The binder covers a mixed surface on the endoribonuclease YbeY: strands bearing aromatic and acidic side chains, bordered by a loop and a helix rich in arginine. It is an antibody Fv, and numbering runs sequentially along each chain, without an antibody numbering scheme. Every structure and every verdict on binding comes from a computed model of the interface, not from measurement.

Target sequence: MSLPQIFVHNRQRKIAVNIAPLQQFARRALTMAARERGSGLTTLAEIHVLLISDRRISQLHQRFMQIAGPTDVLTFQHGEIFLSVETARRQARVHRGSLGGELRLYLLHGLLHLQGFDDRTPAARRRVEAVQEKLLARLARPGGSKEMAA

Starting design, the first running best: VH: QVHLVQSGSELKKPGASVKVSCKASGYNYIIDDFKWVRQAPGQGLEWMGWIDTDTGEPAYAQGFTGRFVFSLDTSVDTAFLEISSLKTEDTGIYYCATEVIVVSPIPGGYARLAFVWGRGTLVTVSS VL: QSVLTQPPSASGTPGQSVNISCSGSSSNPDGIFLYWYQQLPGTAPKLLIYRDNRRPSGVPDRFSGSKSDTSASLAISGLRSEDEADYYCATEDKITDISLFGGGTKLTVL

A model of the two together, with the target as the first chain:
């Protein structure tokens, strides 16, 4: 009963992204999400987080969901999490936050979905949002020793 | 299933040009970029560069910044390598490769990263 | 300019284990990962190992990769005659988007 390995891949060049902090966050977030209610994450050997463009996530959105246009995150049950960097930039401005903060939120949401959370009902949505908020607060804290820079 | 279909062998004289095509074939995939690799007879693999399907911008490895041109068709599922002013030392097998996202169309399906090579195109330059 | 250095040849007998080394001048910049490719005679290269030590689906577990700060190794255990091939290490540098291939190692199974 071991945690999967998690890899962050930058698959777009339209917006500069610093991968190392996001990779470090992904490892920490995986550990915390796997402790939450559910067991989905421990059934996986690997998780791949792919940073892509609006164009590419729109193609996935259309082909898989039959919904036109981009979206922020798409999660597939075999451990694939797709994030739109362009959507994250736009939403960061709307929320008055950073691009990195928005990407971290999307990544965590994908991990919780893989763990077994969903948001198909108002009660399920409130539950996953509460867990997201709790874990984001914990992940924002330094690692206890000399903080590895984000 | 995704595979790359490359154009057939070419026999050319020095000074001529050649254009090699590489088309992604199959169902339910999204192309990330196309990479080009050369292999001279009896030699190892040599990285030539790549072209980004999002931006259309090529990047060339050292030594490939002159006579070599990468391009895409408008659908971005076919890549081209053009070599001008051919020399006998351009003789070799030219591979394309790509990282693709393979998608299952059914509910509860998957999307996976795969790395796919073409079978290669032999270009022979002989006087 | 980084260079990946591999021994030009390696050999073993069926059932043995063999290691193929790959060394470079590069330290551990973020985003640099090591890959291994197998090229059987007359065929296109095939990915054996990605991101230092991961196997794609369909690659037997007798192939394994490892990496330290300055070197990497492909291990092949339980050597078989069909493993006779050329093996290439490669890197992808996410900062410069430049990939490199090692010179290749010809594996002979005696």
């Amino acid at each position: 009963m071991s945690l999967p390995q998690i890899f962050v891949h930058n698959r777009q060049r339209k917006i500069a992204v610093n991968i190392a902090p996001l990779q470090q966050f992904a490892r920490r977030a995986l550990t915390m999400a796997a402790r939450e209610r559910g067991s989905g994450l421990t059934t996986l050997a690997e998780i791949h987080v792919l940073l892509i463009s609006d164009r590419r996530i729109s193609q996935l959105h259309q082909r898989f969901m039959q919904i036109a246009g981009p979206t922020d995150v798409l999660t597939f049950q075999h451990g694939e999490i797709f994030l739109s960097v362009e959507t994250a930039r736009r939403q960061a401005r709307v929320h008055r936050g950073s691009l990195g903060g928005e990407l971290r939120l999307y990544l965590l949401h994908g991990l919780l979905h893989l763990q077994g959370f969903d948001d198909r009902t108002p009660a399920a949505r409130r539950r996953v949002e509460a867990v997201q908020e709790k874990l984001l607060a914990r992940l924002a804290r330094p690692g206890g020793s000399k903080e590895m820079a984000a | 299933q995704v595979h790359l279909v490359q154009s057939g062998s070419e026999l050319k004289k020095p000074g001529a040009s050649v254009k090699v095509s590489c088309k992604a074939s199959g169902y339910n995939y999204i192309i990330d970029d196309f990479k080009w690799v050369r292999q001279a007879p009896g030699q190892g693999l040599e990285w030539m560069g790549w072209i980004d399907t999002d931006t259309g911008e090529p990047a060339y490895a050292q030594g490939f910044t002159g006579r070599f041109v990468f391009s895409l068709d408008t659908s971005v599922d076919t890549a081209f390598l053009e070599i001008s002013s051919l020399k006998t030392e351009d003789t070799g097998i030219y591979y394309c490769a790509t990282e693709v996202i393979v998608v299952s169309p059914i509910p509860g399906g998957y999307a996976r990263l795969a790395f796919v090579w073409g079978r290669g195109t032999l270009v022979t330059v002989s006087s | 300019q980084s260079v990946l250095t591999q021994p030009p040849s390696a050999s073993g007998t069926p059932g043995q284990s063999v290691n193929i080394s790959c060394s470079g001048s590069s330290s551990n910049p973020d985003g640099i990962f090591l890959y291994w490719y197998q090229q059987l005679p007359g065929t296109a290269p095939k990915l054996l190992i990605y991101r230092d030590n991961r196997r794609p689906s369909g690659v037997p577990d007798r192939f394994s990769g490892s990496k330290s700060d300055t070197s990497a190794s492909l291990a092949i255990s339980g050597l078989r005659s069909e493993d006779e091939a050329d093996y290439y290490c490669a890197t992808e540098d996410k900062i410069t988007d430049i990939s490199l291939f090692g010179g290749g190692t010809k594996l002979t199974v005696l």

## Candidate 1

Tagged heavy-chain p.Asp54Tyr/p.Ile101Gly, the binder is predicted to bind less readily. In CDR-H2, Asp54 forms salt bridges with target Arg55 and Arg56 and a hydrogen bond with target Ser53. In CDR-H3, Ile101 rests on target Phe82. The variant has no reliable pose, and either the lost charge or the lost packing could be responsible.

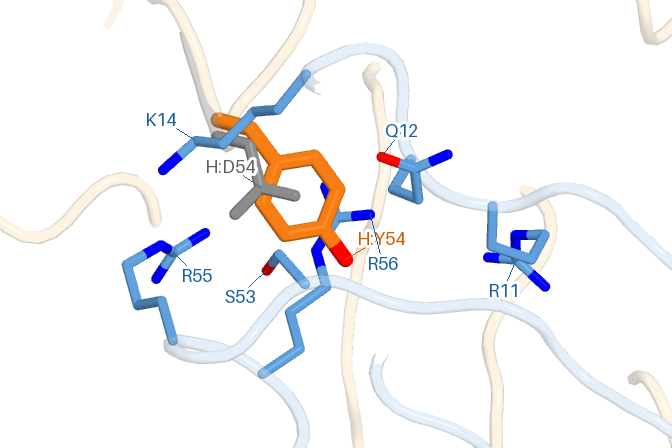
Heavy-chain p.Asp54Tyr overlaid on the earlier pose, with the old side chain gray, the new one orange and target residues, including Ser53, Arg55 and Arg56, blue. These views use one predicted model apiece and draw its polar contacts as dashes; the text goes by what most predictions agree on, which may be fewer bonds.

## Candidate 2

The binder is changed by heavy-chain p.Asp52Leu/p.Asp54Ala, and predicted binding is severely impaired. Heavy-chain Asp52 pairs with target Arg13 and Arg56, so both changes remove a carboxylate facing arginines. No convincing pose emerges, plausibly because nonpolar side chains cannot balance that positive charge.

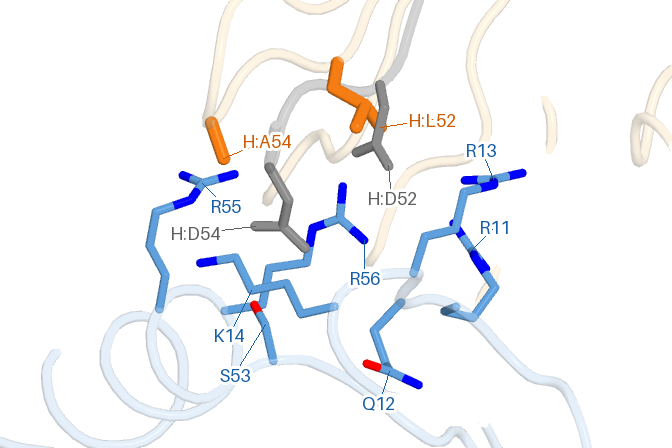
Heavy-chain p.Asp52Leu/p.Asp54Ala overlaid on the earlier pose, near target Arg13, Arg55 and Arg56.

## Candidate 3

The affinity of the heavy-chain p.Arg112His/light-chain p.Asp30Gly variant is estimated to be close to that of the running best. Heavy-chain Arg112 leans on target His78 and pairs with target Glu80, which the histidine only grazes. Light-chain position 30 leaves target Ala20, and heavy-chain Thr53 loses a backbone hydrogen bond to target Arg55. These contacts look dispensable, but the starting design stays.

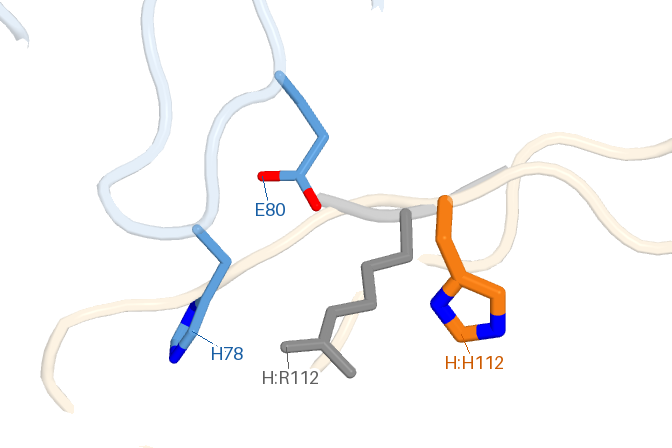
Heavy-chain p.Arg112His beside target His78 and Glu80.

## Candidate 4

With heavy-chain p.Asp54Lys/p.Ala111Gly, the binder is expected to bind far less readily. Lysine puts a positive charge where aspartate pairs with target Arg55 and Arg56, while glycine removes the methyl group lying against target Phe76 and Phe82. Repulsion is a likely contributor, although the variant cannot be placed with confidence.

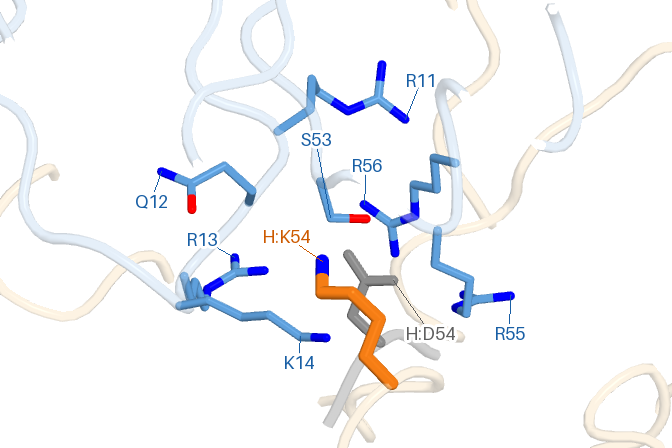
Heavy-chain p.Asp54Lys overlaid on the earlier pose, near target Lys14, Arg55 and Arg56.

## Candidate 5

The changes are heavy-chain p.Asp54Lys/light-chain p.Arg54Gln, and a large computed impairment follows. Light-chain Arg54 normally pairs with target Glu46 and also meets target Gln5 and Phe7. Again the pose is unresolved. The recurring lysine points to charge reversal as a cause, though losing the light-chain salt bridge may add to the cost.

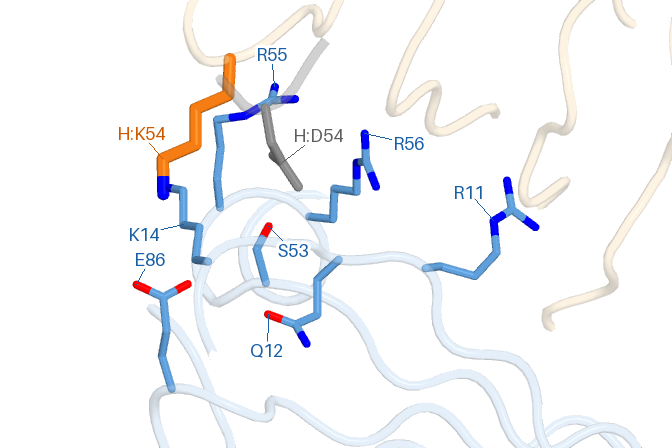
Heavy-chain p.Asp54Lys overlaid on the earlier pose, near target Arg55, Arg56 and Glu86.

## Candidate 6

The heavy-chain p.Ala111Gly/light-chain p.Asp30Phe variant has a lower estimated affinity than the running best. Glycine trades packing against target Phe76 and Phe82 for a backbone hydrogen bond to target Glu80, and the new phenylalanine finds no lasting partner. The pose shifts, adding contacts with target Arg13 and Lys14 but shedding others with target Phe7, Leu50 and Gln59. The lost packing may outweigh the gains.

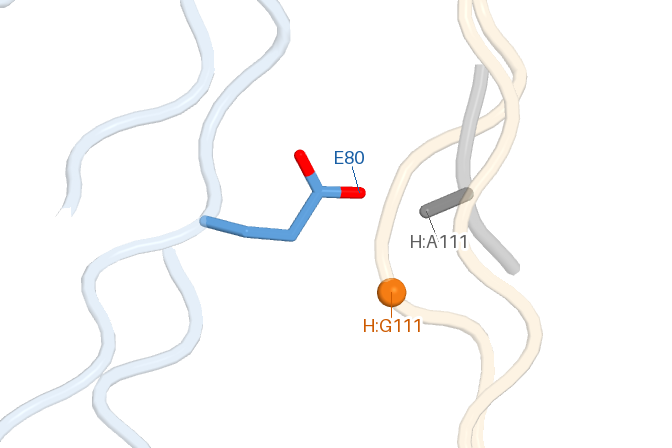
Heavy-chain p.Ala111Gly near target Glu80, with the old binder overlaid on the new pose.

## Candidate 7

Carrying heavy-chain p.Trp50Tyr/p.Asp54Gln, the binder is predicted to bind less readily. Tyrosine offers a smaller ring where tryptophan lies against target Arg13. Glutamine can form hydrogen bonds but cannot replace the salt bridges to target Arg55 and Arg56. No dependable pose is found, and either change could contribute.

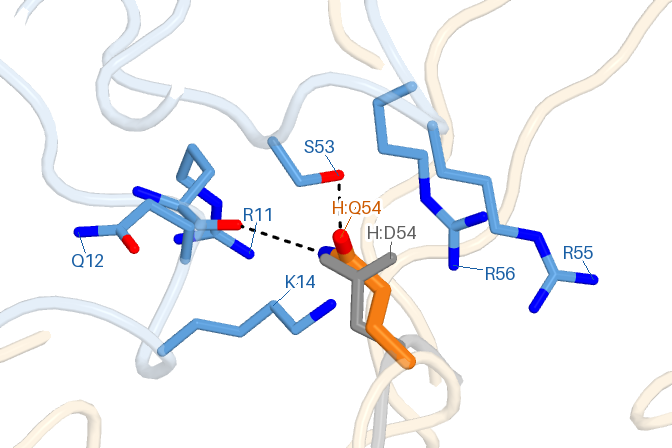
Heavy-chain p.Asp54Gln near target Ser53, Arg55 and Arg56.

## Candidate 8

The binder is changed by heavy-chain p.Asn28Thr/light-chain p.Asp97Gly, and predicted binding is enhanced. Beforehand, the asparagine merely brushes target Arg63 and the aspartate pairs with target Arg13; neither replacement holds a contact. As the pose shifts, heavy-chain Asp33 takes over that salt bridge. Meanwhile heavy-chain Ile30 leaves target Gln59 and Leu60, and heavy-chain Asp32 loses its salt bridge to target Arg56.

The benefit may come from this reseating, but it cannot be assigned to either change alone. Both enter the running best.

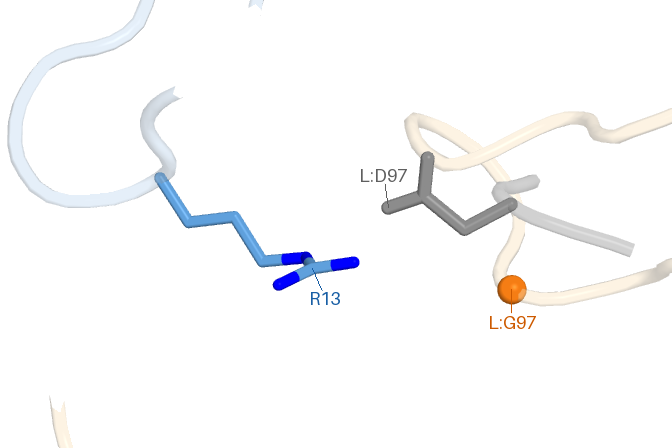
Light-chain p.Asp97Gly beside target Arg13.

## Candidate 9

The heavy-chain p.Pro105Arg/p.Phe115Tyr variant's affinity is estimated to be higher than that of the running best. Neither CDR-H3 position touches the target consistently, before or after, so direct contacts do not explain this. Heavy-chain Ala111 does gain a backbone hydrogen bond to target His78, perhaps through an adjustment of the loop. Both changes are carried forward.

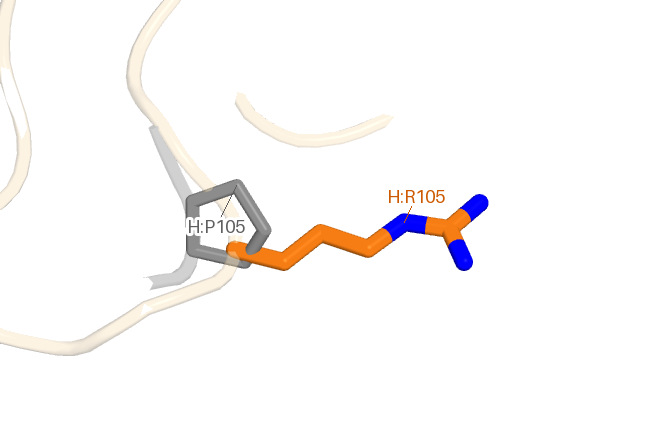
Heavy-chain p.Pro105Arg, with no target residue close enough to draw.

## Candidate 10

Tagged heavy-chain p.Asp32Leu, the binder is now expected to bind more readily. In the running best, this CDR-H1 aspartate only rests against target Arg11, with no salt bridge. Leucine lies against both target Arg11 and Arg56 and makes a backbone hydrogen bond to the latter. Arginine has a hydrocarbon stem as well as a charged tip, which probably explains why a nonpolar residue suits this spot.

The pose shifts too. Heavy-chain Ile30 regains target Gln59 and Leu60 as heavy-chain Tyr29 and Ile101 release them. Heavy-chain Asp52 pairs with target Arg56, while heavy-chain Asp33 loses its salt bridge to target Arg13. This candidate becomes the running best.

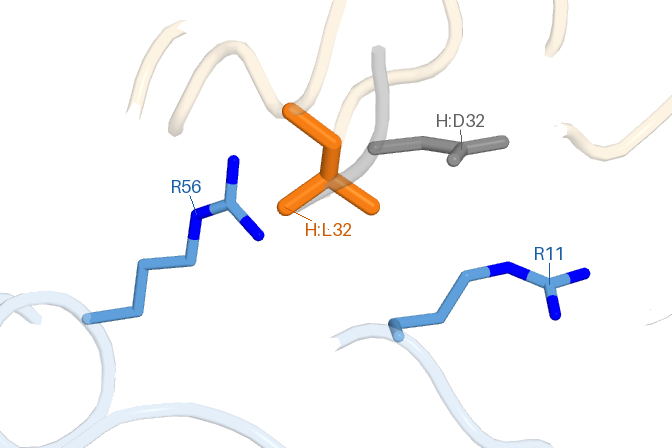
Heavy-chain p.Asp32Leu beside target Arg11 and Arg56.

## Candidate 11

The changes are heavy-chain p.Thr28Met/p.Asp52Arg, and what follows for modelled binding is severe impairment. The threonine hardly reaches target Arg63, whereas the aspartate bridges target Arg13 and Arg56. Setting an arginine against those two is the likelier cause, but there is no trustworthy pose to confirm it.

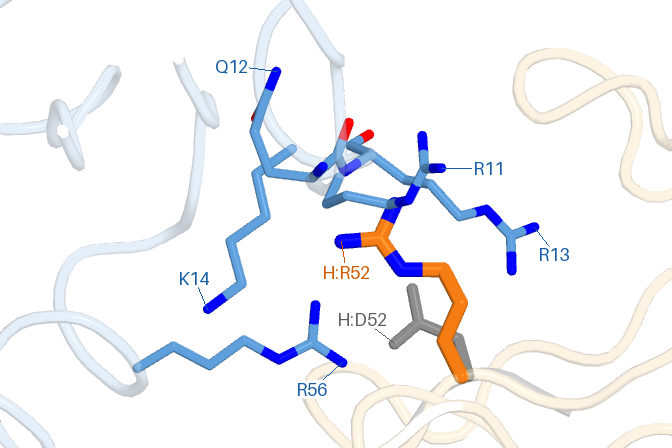
Heavy-chain p.Asp52Arg overlaid on the earlier pose, near target Arg13 and Arg56.

## Candidate 12

The estimated affinity of heavy-chain p.Ile101Met is far below that of the running best. Methionine keeps the contact with target Phe82 and reaches target Leu60, yet heavy-chain Asp54 loses its salt bridge to target Arg56. The longer, more flexible side chain may disturb the fit elsewhere.

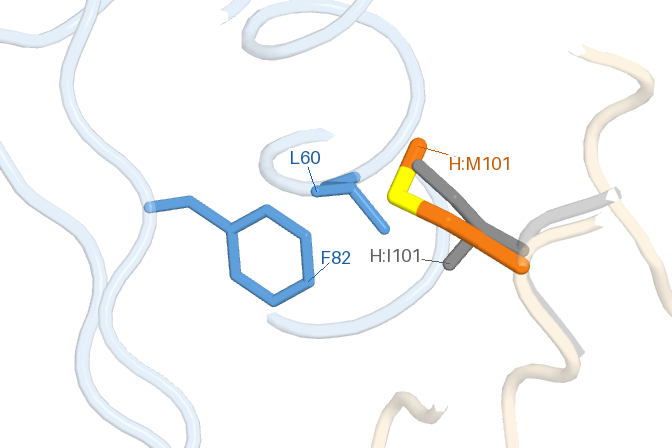
Heavy-chain p.Ile101Met beside target Leu60 and Phe82.

## Candidate 13

With heavy-chain p.Ala111Met, the binder is predicted to bind far less readily. Methionine retains target Phe76 and Phe82 and adds target Leu60, Phe64 and Glu80. However, heavy-chain Arg112 leaves target Glu80, and the salt bridge from heavy-chain Asp54 to target Arg56 again breaks. The extra bulk seems to act as a wedge, despite touching more of the target.

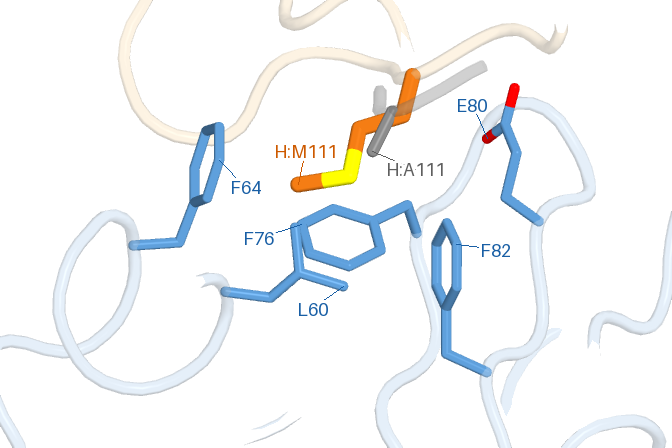
Heavy-chain p.Ala111Met among target Leu60, Phe64, Phe76, Glu80 and Phe82.

## Candidate 14

The binder is changed by heavy-chain p.Leu32Glu/p.Ile106Thr, and computed binding is greatly impaired. Glutamate forms a salt bridge with target Arg11 but gives up leucine's hold on target Arg56, while threonine loses only a glancing contact with target His78. Heavy-chain Asp33 regains target Arg13, and heavy-chain Arg112 stops packing against target Glu80. Given leucine's benefit on its own, its removal is the likelier cause.

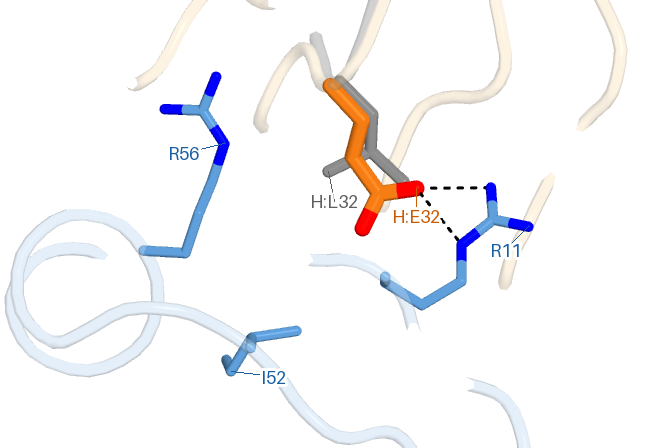
Heavy-chain p.Leu32Glu near target Arg11, Ile52 and Arg56.

## Candidate 15

The heavy-chain p.Ile106Gly/p.Arg112His variant's affinity is estimated to be about that of the running best. Glycine drops the faint contact with target His78, histidine forfeits the salt bridge to target Glu80, and heavy-chain Asp54 picks up target Lys14. As in candidate 3, that salt bridge appears expendable. The changes are not kept.

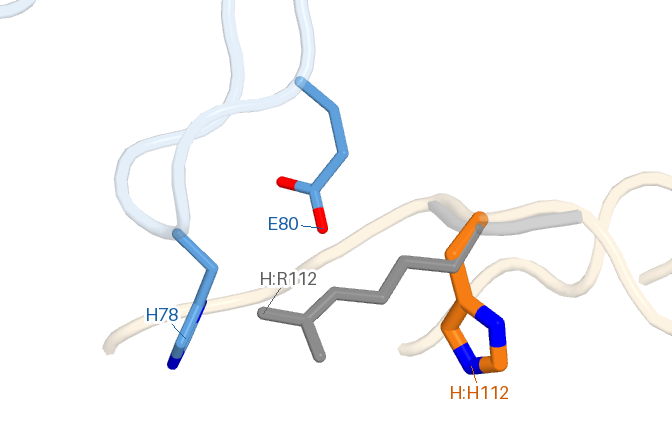
Heavy-chain p.Arg112His near target His78 and Glu80.

## The resulting design

Candidate 10 is the best overall, with a confidently modelled interface and far better predicted binding than the start. It carries heavy-chain p.Asn28Thr/p.Asp32Leu/p.Pro105Arg/p.Phe115Tyr and light-chain p.Asp97Gly.

Final design: VH: QVHLVQSGSELKKPGASVKVSCKASGYTYIILDFKWVRQAPGQGLEWMGWIDTDTGEPAYAQGFTGRFVFSLDTSVDTAFLEISSLKTEDTGIYYCATEVIVVSRIPGGYARLAYVWGRGTLVTVSS VL: QSVLTQPPSASGTPGQSVNISCSGSSSNPDGIFLYWYQQLPGTAPKLLIYRDNRRPSGVPDRFSGSKSDTSASLAISGLRSEDEADYYCATEDKITGISLFGGGTKLTVL

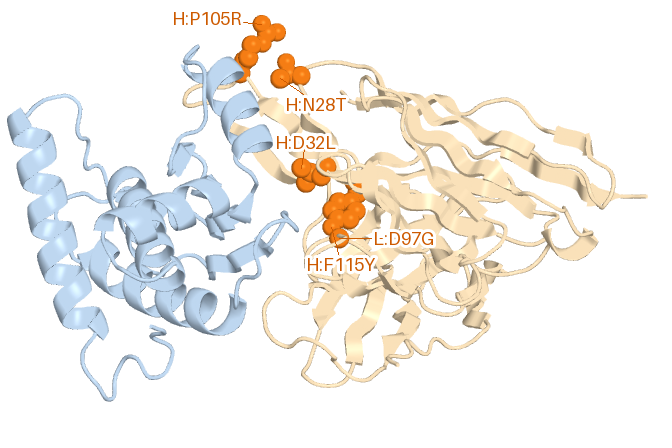
The final complex, with the target pale blue, the binder pale orange and side chains that differ from the start as orange spheres.

The predictions favor meeting the target's arginines with both charge and nonpolar packing. Aspartates at heavy-chain 52 and 54 engage target Arg13, Arg55 and Arg56. Every candidate replacing either fares worse, although none tests one in isolation. Leucine is favored at heavy-chain 32, against target Arg11 and Arg56, while heavy-chain Glu99 and light-chain Glu92, neither of them varied, pair with target Arg11.

Over target Phe76 and Phe82, the predictions favor a close hydrophobic fit, with isoleucine at heavy-chain 101 and alanine at heavy-chain 111. Heavy-chain 112 appears more forgiving and tolerates histidine. They argue against neutralizing or reversing the two CDR-H2 charges, returning an acid to heavy-chain 32, and placing methionine at heavy-chain 101 or 111, where added contacts come at the expense of existing salt bridges.